The surface covered by this binder, on a tafazzin family protein from Rhabditina, was a patch of aromatic and aliphatic side chains from helices, strands and loops, with charged residues around its edges. The binder was a 72-residue miniprotein of two helices joined by a loop. All structures and effects on binding described here were inferred by computation, not observed in experiments.

Target sequence: MSLVTSVSKIMFIRGSNKLICHNKETFVKLLKNESQPLITVSNHRSNIDDPLMWCILKFREFWRYKDRHRYTLAAHNICFTKQFHTTMFSLGRCVPCVRGEGVYQKGMDFCVDMLNDNKWVHIFPEGKVCVAAEEPLRFKWGIGRLVMDAKTDPIILPVWCKRMEDVWPIHPPYYPKFGNTVEVYIGEPFSLSDLKKKISSKGLSTEQMRKIITDEVQTRMCQLGEKVNDLPKGSAQAILRKNPPIEY

Starting binder: SVEKARRKLRHFRQLTAIEQEFMEQQVDEAERSGKFSPAEIREARSAVAAFFNARRRTTEAELFREIARAAQ

Predicted complex (target, then binder):
């Protein structure tokens, strides 16, 4: 953990790039509460979002909260040649999932178990890197499973990372850039315990309940993206028009 | 506590097994694709095994020391 943190911070030293965190105190407060499961949810603009976005924590904070291990749920499709070795070296920090294989995978099961042990799970619910110029992707339903299946209702913290793609682009040329500012916005934490109770009494299928939870998380994420001027106004409504809500 | 340290070891073992299985599945898919020689596939399988064996050796030793410290 400390070594990976040290390597990650190199990208933000000596004026090479600047990292700004807004509302960091809210995040640190949630990390301190080790009796409560935490889900952080973020947009995904670059392959290096994890671990680089977590450089908002100082070394002392990493050490103090090391037992609140971050488990990042990540969907991987790899190129067998060069990406194979890079992916293998990165896995000690990520819980792998296979895209298109649904919400009942061993990696997803492990993340539910970690929430049941009051750990911190991070998810990029878009399921892949999505550049700022593209429309936001419809969230995969893994977040719905995490929220529904956790025995203790987790606190959900929206996080918005702005401009990480300027530091490490997803398009050629593929090398690090310098002189850029990355901003991490910590949103307002929320609980879906009341929503879970409400929909559990409505005779809905498990799949329908996961969709409802996923839609709510997506709405909150879009609202944050709009608030920080990284999504167009009306983005949540546009997604709902294409993916109509379930009435209950 | 000793139980907290033991849970860390259990969770490490669970996650490491999931990660190794994932990498082995990627090698199996590469083999089924027909795009790689048998020697390349054997080398990839050997690399996966060596990497995760090394991770287990080093990290489990650290976690056993943590359990021992917690027991004092």
């Amino acid at each position: 953990m400390s070594l990976v943190t040290s390597v990650s911070k190199i990208m933000f030293i000596r004026g090479s790039n600047k990292l700004i965190c807004h509302n960091k105190e809210t995040f640190v407060k949630l990390l301190k509460n080790e009796s409560q499961p935490l889900i952080t949810v973020s947009n995904h603009r670059s392959n290096i979002d994890d671990p680089l976005m977590w450089c908002i924590l100082k070394f002392r904070e990493f050490w103090r909260y090391k037992d609140r291990h971050r488990y990042t749920l990540a969907a991987h499709n790899i190129c067998f040649t060069k990406q194979f070795h890079t992916t293998m070296f990165s896995l000690g920090r990520c819980v792998p999932c296979v895209r298109g294989e649904g919400v009942y995978q061993k990696g997803m099961d492990f993340c539910v178990d970690m929430l049941n042990d009051n750990k911190w799970v991070h998810i990029f619910p878009e399921g892949k890197v999505c550049v700022a110029a593209e429309e936001p992707l419809r969230f995969k339903w893994g977040i719905g499973r995490l929220v529904m299946d956790a025995k203790t209702d987790p606190i959900i913290l929206p996080v918005w990372c702005k401009r990480m793609e300027d530091v490490w682009p997803i398009h050629p040329p593929y090398y690090p850039k310098f002189g850029n500012t990355v901003e991490v916005y910590i949103g307002e934490p929320f609980s879906l315990s009341d929503l879970k109770k409400k929909i559990s009494s409505k005779g809905l299928s498990t799949e329908q309940m996961r969709k409802i939870i996923t839609d709510e998380v997506q709405t909150r994420m879009c609202q944050l993206g709009e608030k920080v001027n990284d999504l167009p106004k009306g983005s949540a409504q546009a997604i709902l028009r294409k993916n109509p809500p379930i009435e209950y | 506590s000793v139980e907290k340290a033991r849970r860390k070891l259990r969770h490490f073992r669970q996650l490491t097994a999931i990660e190794q299985e994932f990498m082995e599945q990627q090698v199996d898919e590469a083999e089924r694709s027909g795009k790689f020689s048998p020697a390349e596939i054997r080398e990839a399988r050997s690399a996966v095994a060596a990497f995760f064996n090394a991770r287990r050796r080093t990290t489990e030793a650290e976690l056993f020391r943590e359990i021992a410290r917690a027991a004092q």

The binder's first helix ran from target Asp67 and Asp117, past Phe110 and Pro96, to Phe80, while its second lay against target Phe84, Met88 and Phe89. Each trial altered the baseline, meaning the best design so far, and was judged against it.

The first trial made the change Glu19Asn in the binder's first helix, where glutamate had rested against target Leu91 and Pro96. The variant ranked about the same, so the baseline stood. Asparagine formed hydrogen bonds to the backbone of target Leu91 and Cys94 but no longer leaned on Pro96, and the gain and loss may have cancelled.

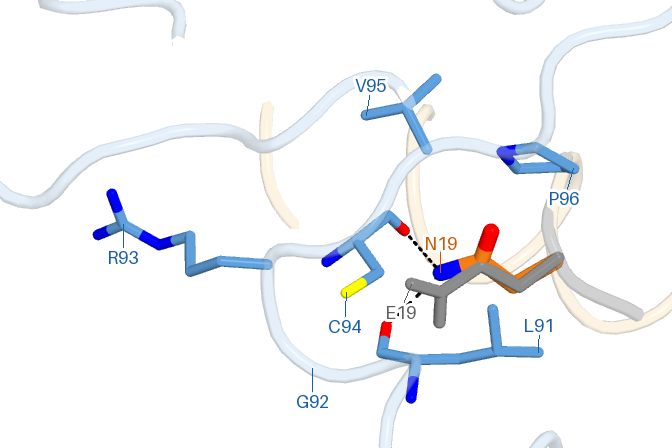
Glu19Asn, with the old side chain gray, the new one orange, and target residues Leu91 through Pro96 blue. Each close-up shows one of several predicted models, with close polar atoms joined by dashes; a bond that most other predictions lack is treated as absent in the text.

Next came Gln25Arg, at a first-helix position that had no lasting contact with the target. It ranked better and became the baseline. The arginine lay against target Ile78 and formed a salt bridge with Glu101, while binder Gln26 gained hydrogen bonds to the backbone of target Asn77 and Cys79. A long, positive side chain probably helped by reaching an acid that glutamine had left unused.

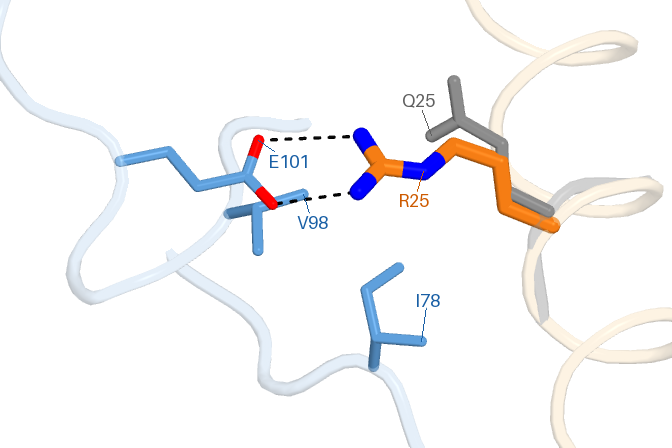
Gln25Arg beside target Ile78, Val98 and Glu101.

The third trial combined Ile18Val and Glu29Gln. Binder Ile18 had nestled among target Pro96, Lys106 and Phe110, and Glu29 had touched target Ile78. By the model, this design was far less likely to bind. It could not be placed reliably on the target, so no contacts could explain the result. Shortening a central hydrophobic side chain was one plausible cause, though neither change was tried alone.

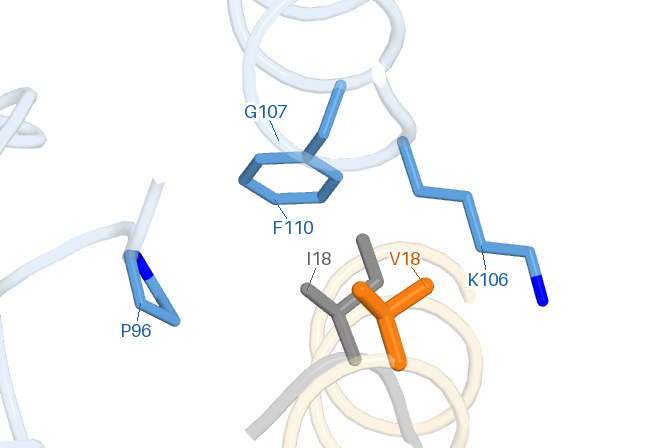
Ile18Val, superimposed on the earlier design's pose, near target Pro96, Lys106 and Phe110.

Arg25Lys was then paired with Ala47Met. The arginine had engaged target Ile78 and Glu101, while the alanine, on the second helix, had only grazed target His85 and Met88. The pair ranked worse. Methionine reached His85, but lysine merely brushed Glu101, and binder Val48 and Phe52 came away from target Met88. Either the missing salt bridge or the looser second helix could have been responsible.

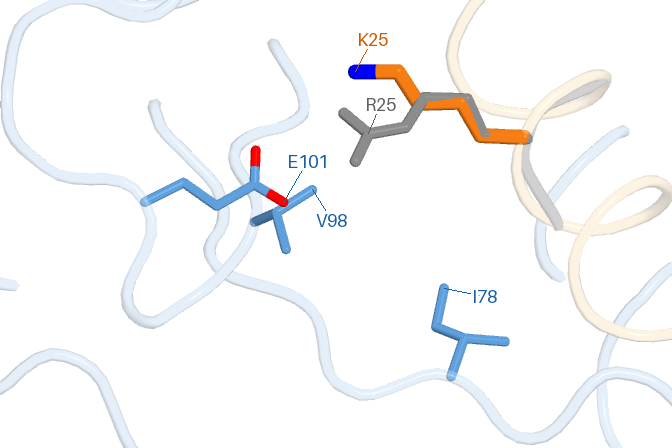
Arg25Lys with target Ile78, Val98 and Glu101.

The fifth trial introduced Arg7Lys and Met23Phe. Binder Arg7 had formed a salt bridge with target Asp117, and Met23 had sat among target Phe84, Met88 and Leu91. The model judged the variant less likely to bind. Lysine kept the bridge, and phenylalanine added target Ile78 and Thr87 to its neighbours. However, binder Arg25 left Ile78 and Gln26 lost its hydrogen bonds to the target backbone, suggesting that the ring disturbed nearby contacts in this setting.

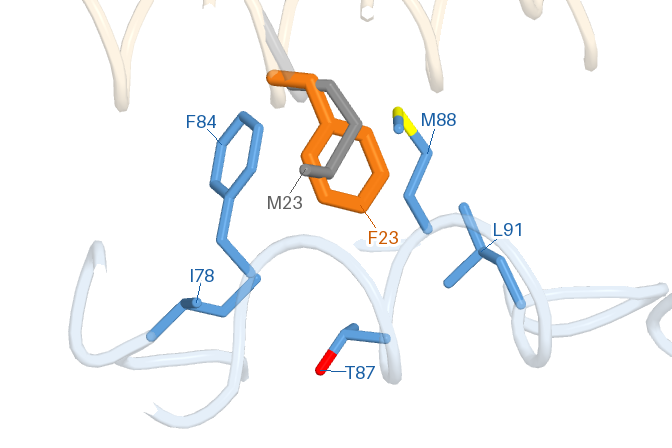
Met23Phe among target Ile78, Phe84, Thr87, Met88 and Leu91.

Arg7Lys appeared again in the sixth trial, now with Gln14Tyr. The arginine had paired with target Asp117, and the glutamine had touched target Phe110. This combination ranked better, and both changes entered the baseline. Lysine again preserved the salt bridge, while tyrosine lay against Phe110 and Asp113 of the target and hydrogen-bonded to the latter. Since Lys7 had also been in the previous, poorer variant, tyrosine seemed the likelier contributor, its ring suiting the phenylalanine and its hydroxyl the aspartate.

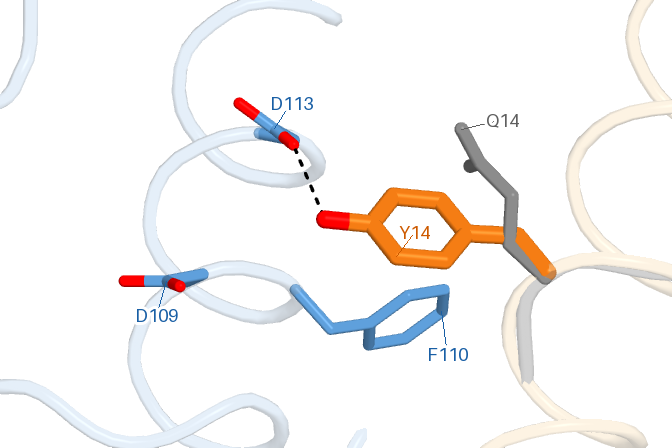
Gln14Tyr next to target Asp109, Phe110 and Asp113.

The seventh trial joined Glu19Gln to Met23Phe. The glutamate had contacted target Leu91 and Pro96, and the methionine target Phe84, Met88 and Leu91. Predicted binding improved, and both changes were carried forward. Glutamine kept the old contacts and added hydrogen bonds to the backbone of target Gly92 and Cys94; an amide can donate such bonds, whereas a charged carboxylate cannot. Phenylalanine added target Thr87, this time without Ile78. Elsewhere, binder Phe52 reached target Leu91, and binder Arg55 bonded to the Gly92 backbone. Given the fifth trial, either glutamine supplied the gain or the ring's value depended on its surroundings.

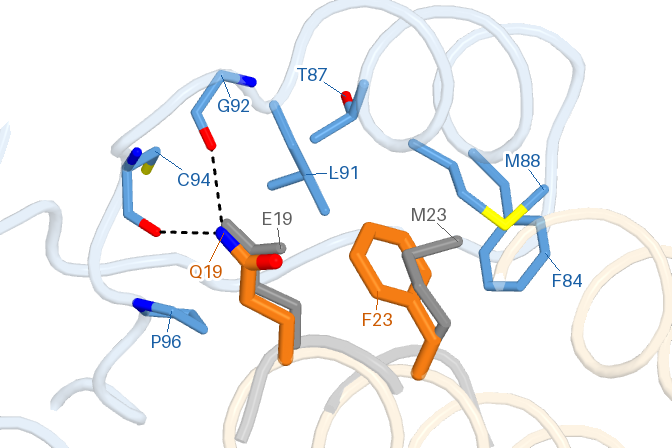
Met23Phe and Glu19Gln with target Phe84, Thr87, Met88, Leu91, Gly92, Cys94 and Pro96.

Lys4Arg and Thr16His followed. Binder Lys4 had formed a salt bridge with target Asp67, while Thr16 had no consistent partner. The ranking hardly moved, and the baseline was kept. Arginine only skimmed Asp67, histidine found nothing to hold, and binder Arg55 lost its bond to target Gly92. Neither that bond nor the peripheral salt bridge appeared essential.

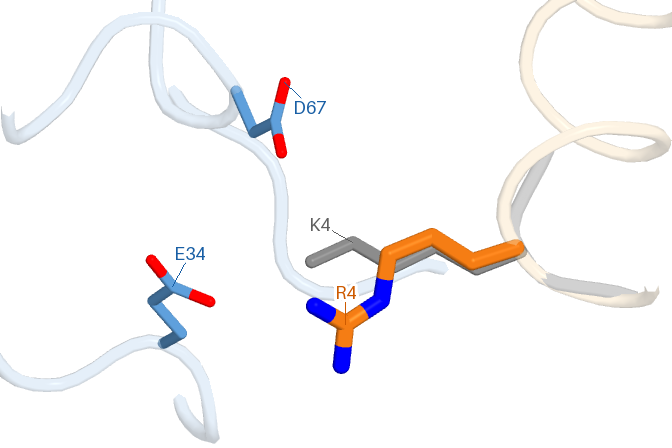
Lys4Arg near target Glu34 and Asp67.

The ninth trial made the changes Gln19Asn and Arg55Asn. Both old residues had bonded to the backbone of target Gly92, and the glutamine had also engaged target Leu91, Cys94 and Pro96. The result ranked far worse. Binder Asn19 retained Cys94 and Pro96 but lost Leu91 and Gly92, and Asn55 made no stable contact. Asparagine had been no better than glutamate in the first trial, so it may have been too short to do glutamine's job, although the loss of Arg55 could have contributed too.

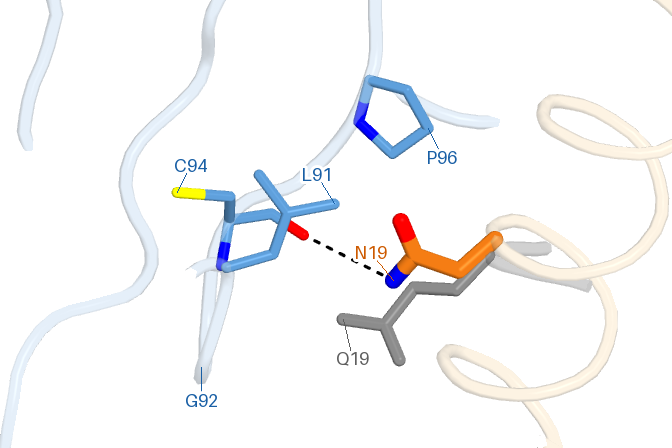
Gln19Asn beside target Leu91, Gly92, Cys94 and Pro96.

In the tenth trial, Ala30Val altered a residue near the end of the first helix that had touched target Phe80. By the model, binding became less likely. Valine still met Phe80, but binder Phe52 lost contact with target Met88. The extra bulk may have shifted the binder, and valine's branching close to the backbone also suits a helix less well than alanine does.

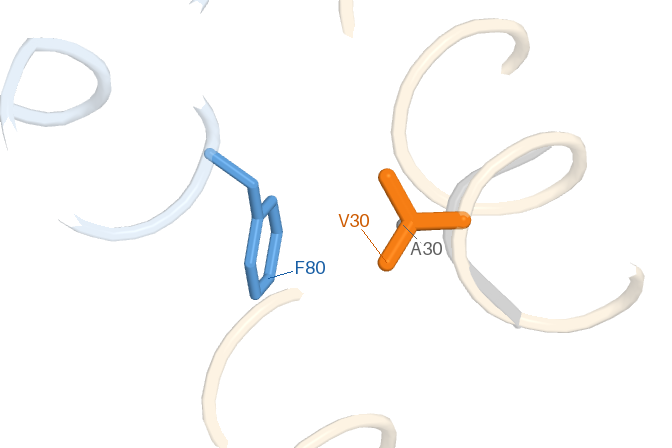
Ala30Val against target Phe80.

Arg25Ile and Ala30Met were tried together, replacing the binder's partners for target Glu101 and Phe80, respectively. This variant ranked below the baseline. Isoleucine made no lasting contact, methionine stayed on Phe80, and binder Phe52 again parted from target Met88. Losing the salt bridge probably hurt, and a larger residue at position 30 may have added to the cost.

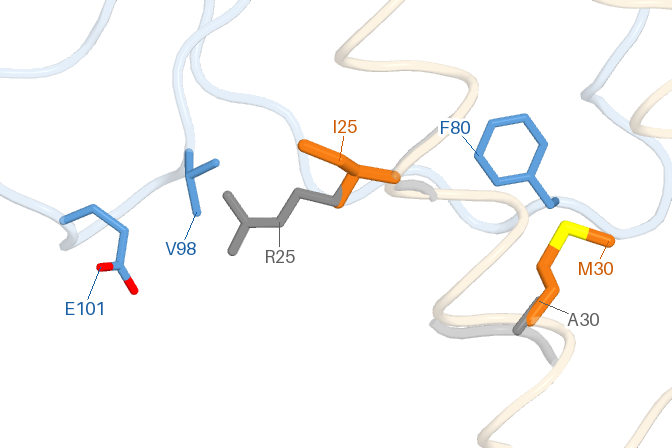
Arg25Ile and Ala30Met with target Phe80, Val98 and Glu101.

The twelfth trial combined Gln19Val with Phe22Leu. The glutamine had touched target Leu91 and Pro96 and bonded to the nearby backbone, while the phenylalanine had spanned target His76, Ile78, Pro96 and Val98. The model rated this design far less likely to bind. Valine kept only Pro96, leucine kept only Ile78 and Pro96, and binder Ile18 slipped off that proline. Lost hydrogen bonds and thinner hydrophobic contact were both plausible causes.

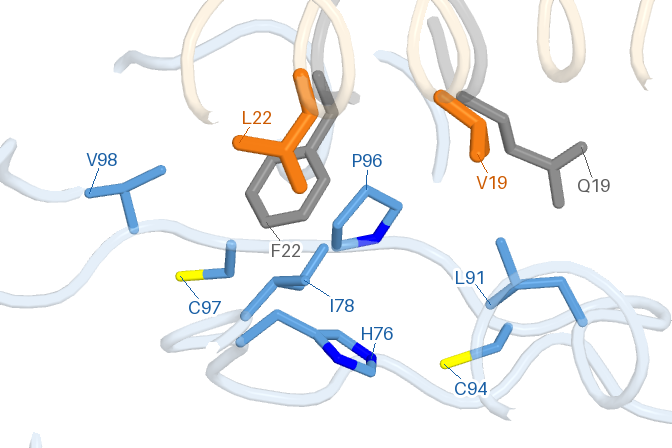
Phe22Leu and Gln19Val among target His76, Ile78, Leu91, Cys94, Pro96 and Val98.

Phe36Trp, in the binder's loop, came with Ala44Gln, in its second helix. Both original residues had rested on target Phe80. The variant ranked roughly level with the baseline and was not adopted. Tryptophan maintained the Phe80 contact, whereas glutamine only brushed target Phe84. This edge of the interface seemed to accept larger side chains without rewarding them.

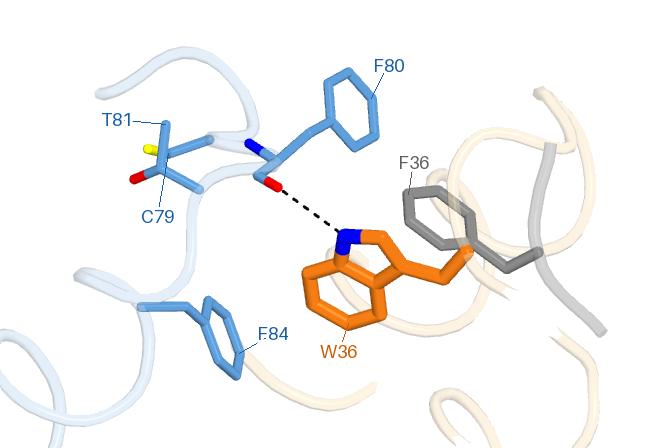
Phe36Trp near target Cys79, Phe80, Thr81 and Phe84.

The fourteenth trial brought Phe23Trp and Ala30Ile. The phenylalanine had fitted among target Phe84, Thr87, Met88 and Leu91, and the alanine against target Phe80. The ranking fell steeply. Tryptophan traded Leu91 for target Ile78, and isoleucine remained on Phe80, while binder Val27 lost Phe84 and binder Phe52 lost Met88. The enlarged side chains may have propped the surfaces apart; the Phe52 contact with Met88 had disappeared with every replacement of Ala30.

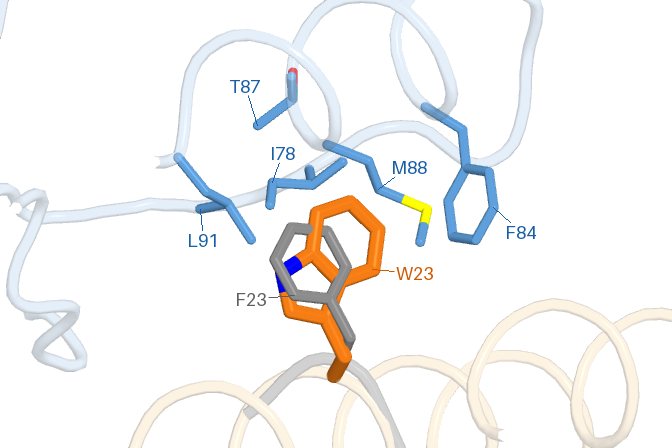
Phe23Trp among target Ile78, Phe84, Thr87, Met88 and Leu91.

Phe22Trp was paired with Phe52Ile in the fifteenth trial. Binder Phe22 had covered target His76, Ile78, Pro96 and Val98, and Phe52 had touched target Met88 and Leu91. Binding was predicted to be far less likely. Tryptophan held only His76 and Pro96, isoleucine had no steady partner, and binder Gln19 lost Leu91 and its bond to target Gly92. The larger ring probably fitted poorly and the shorter side chain probably fell out of reach, but their effects could not be separated.

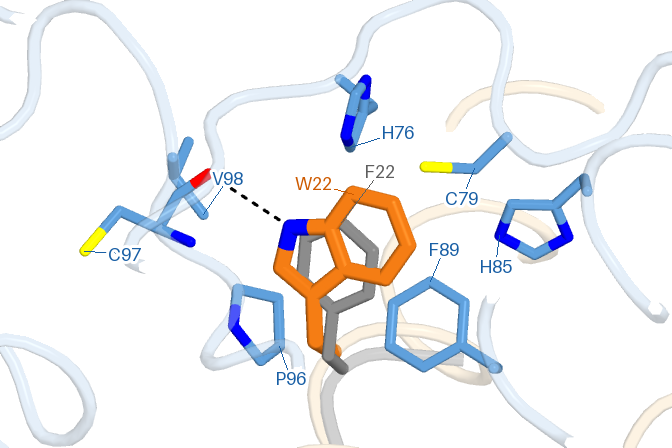
Phe22Trp with target His76, Pro96, Val98 and surrounding residues.

The best design overall was the baseline set in the seventh trial, carrying Arg7Lys, Gln14Tyr, Glu19Gln, Met23Phe and Gln25Arg. It ranked far better than the starting binder, and its interface was predicted with confidence.

Final binder: SVEKARKKLRHFRYLTAIQQEFFERQVDEAERSGKFSPAEIREARSAVAAFFNARRRTTEAELFREIARAAQ

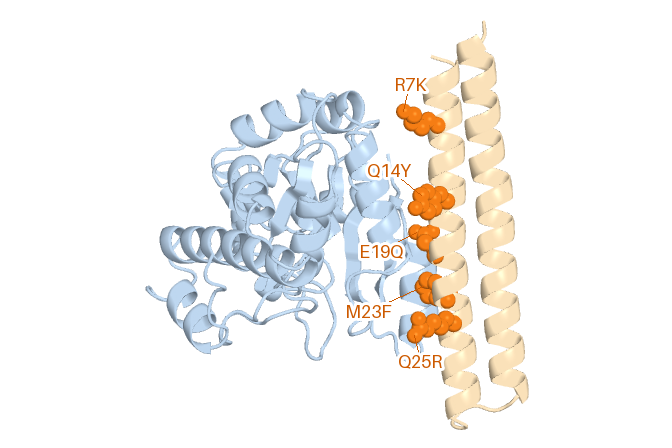
The whole final complex, with the target pale blue, the binder pale orange, and side chains that differ from the start as orange spheres.

Against this target, the predictions favored a closely fitted hydrophobic face on the binder's first helix: Leu15 and Ile18 by target Phe110, Phe22 across target Pro96 and Val98, and Phe23, when accompanied by Gln19, by target Phe84 and Leu91. Binder Val48, Phe51 and Phe52 supported that face around target Met88. The preferred polar residues combined reach with matching chemistry: glutamine at 19 for the target backbone at Gly92 and Cys94, tyrosine at 14 for target Phe110 and Asp113, arginine at 25 for target Glu101, and a positive side chain at 7 for target Asp117.

The predictions disfavored designs that enlarged binder Ala30, shortened Ile18, Gln19 or Phe52, replaced Phe22 or Arg25, or put tryptophan at 23, while the changes tried at 4, 16, 36 and 44 made little difference. Most of these preferences came from paired changes, so the most directly supported were arginine over glutamine at 25 and alanine over valine at 30.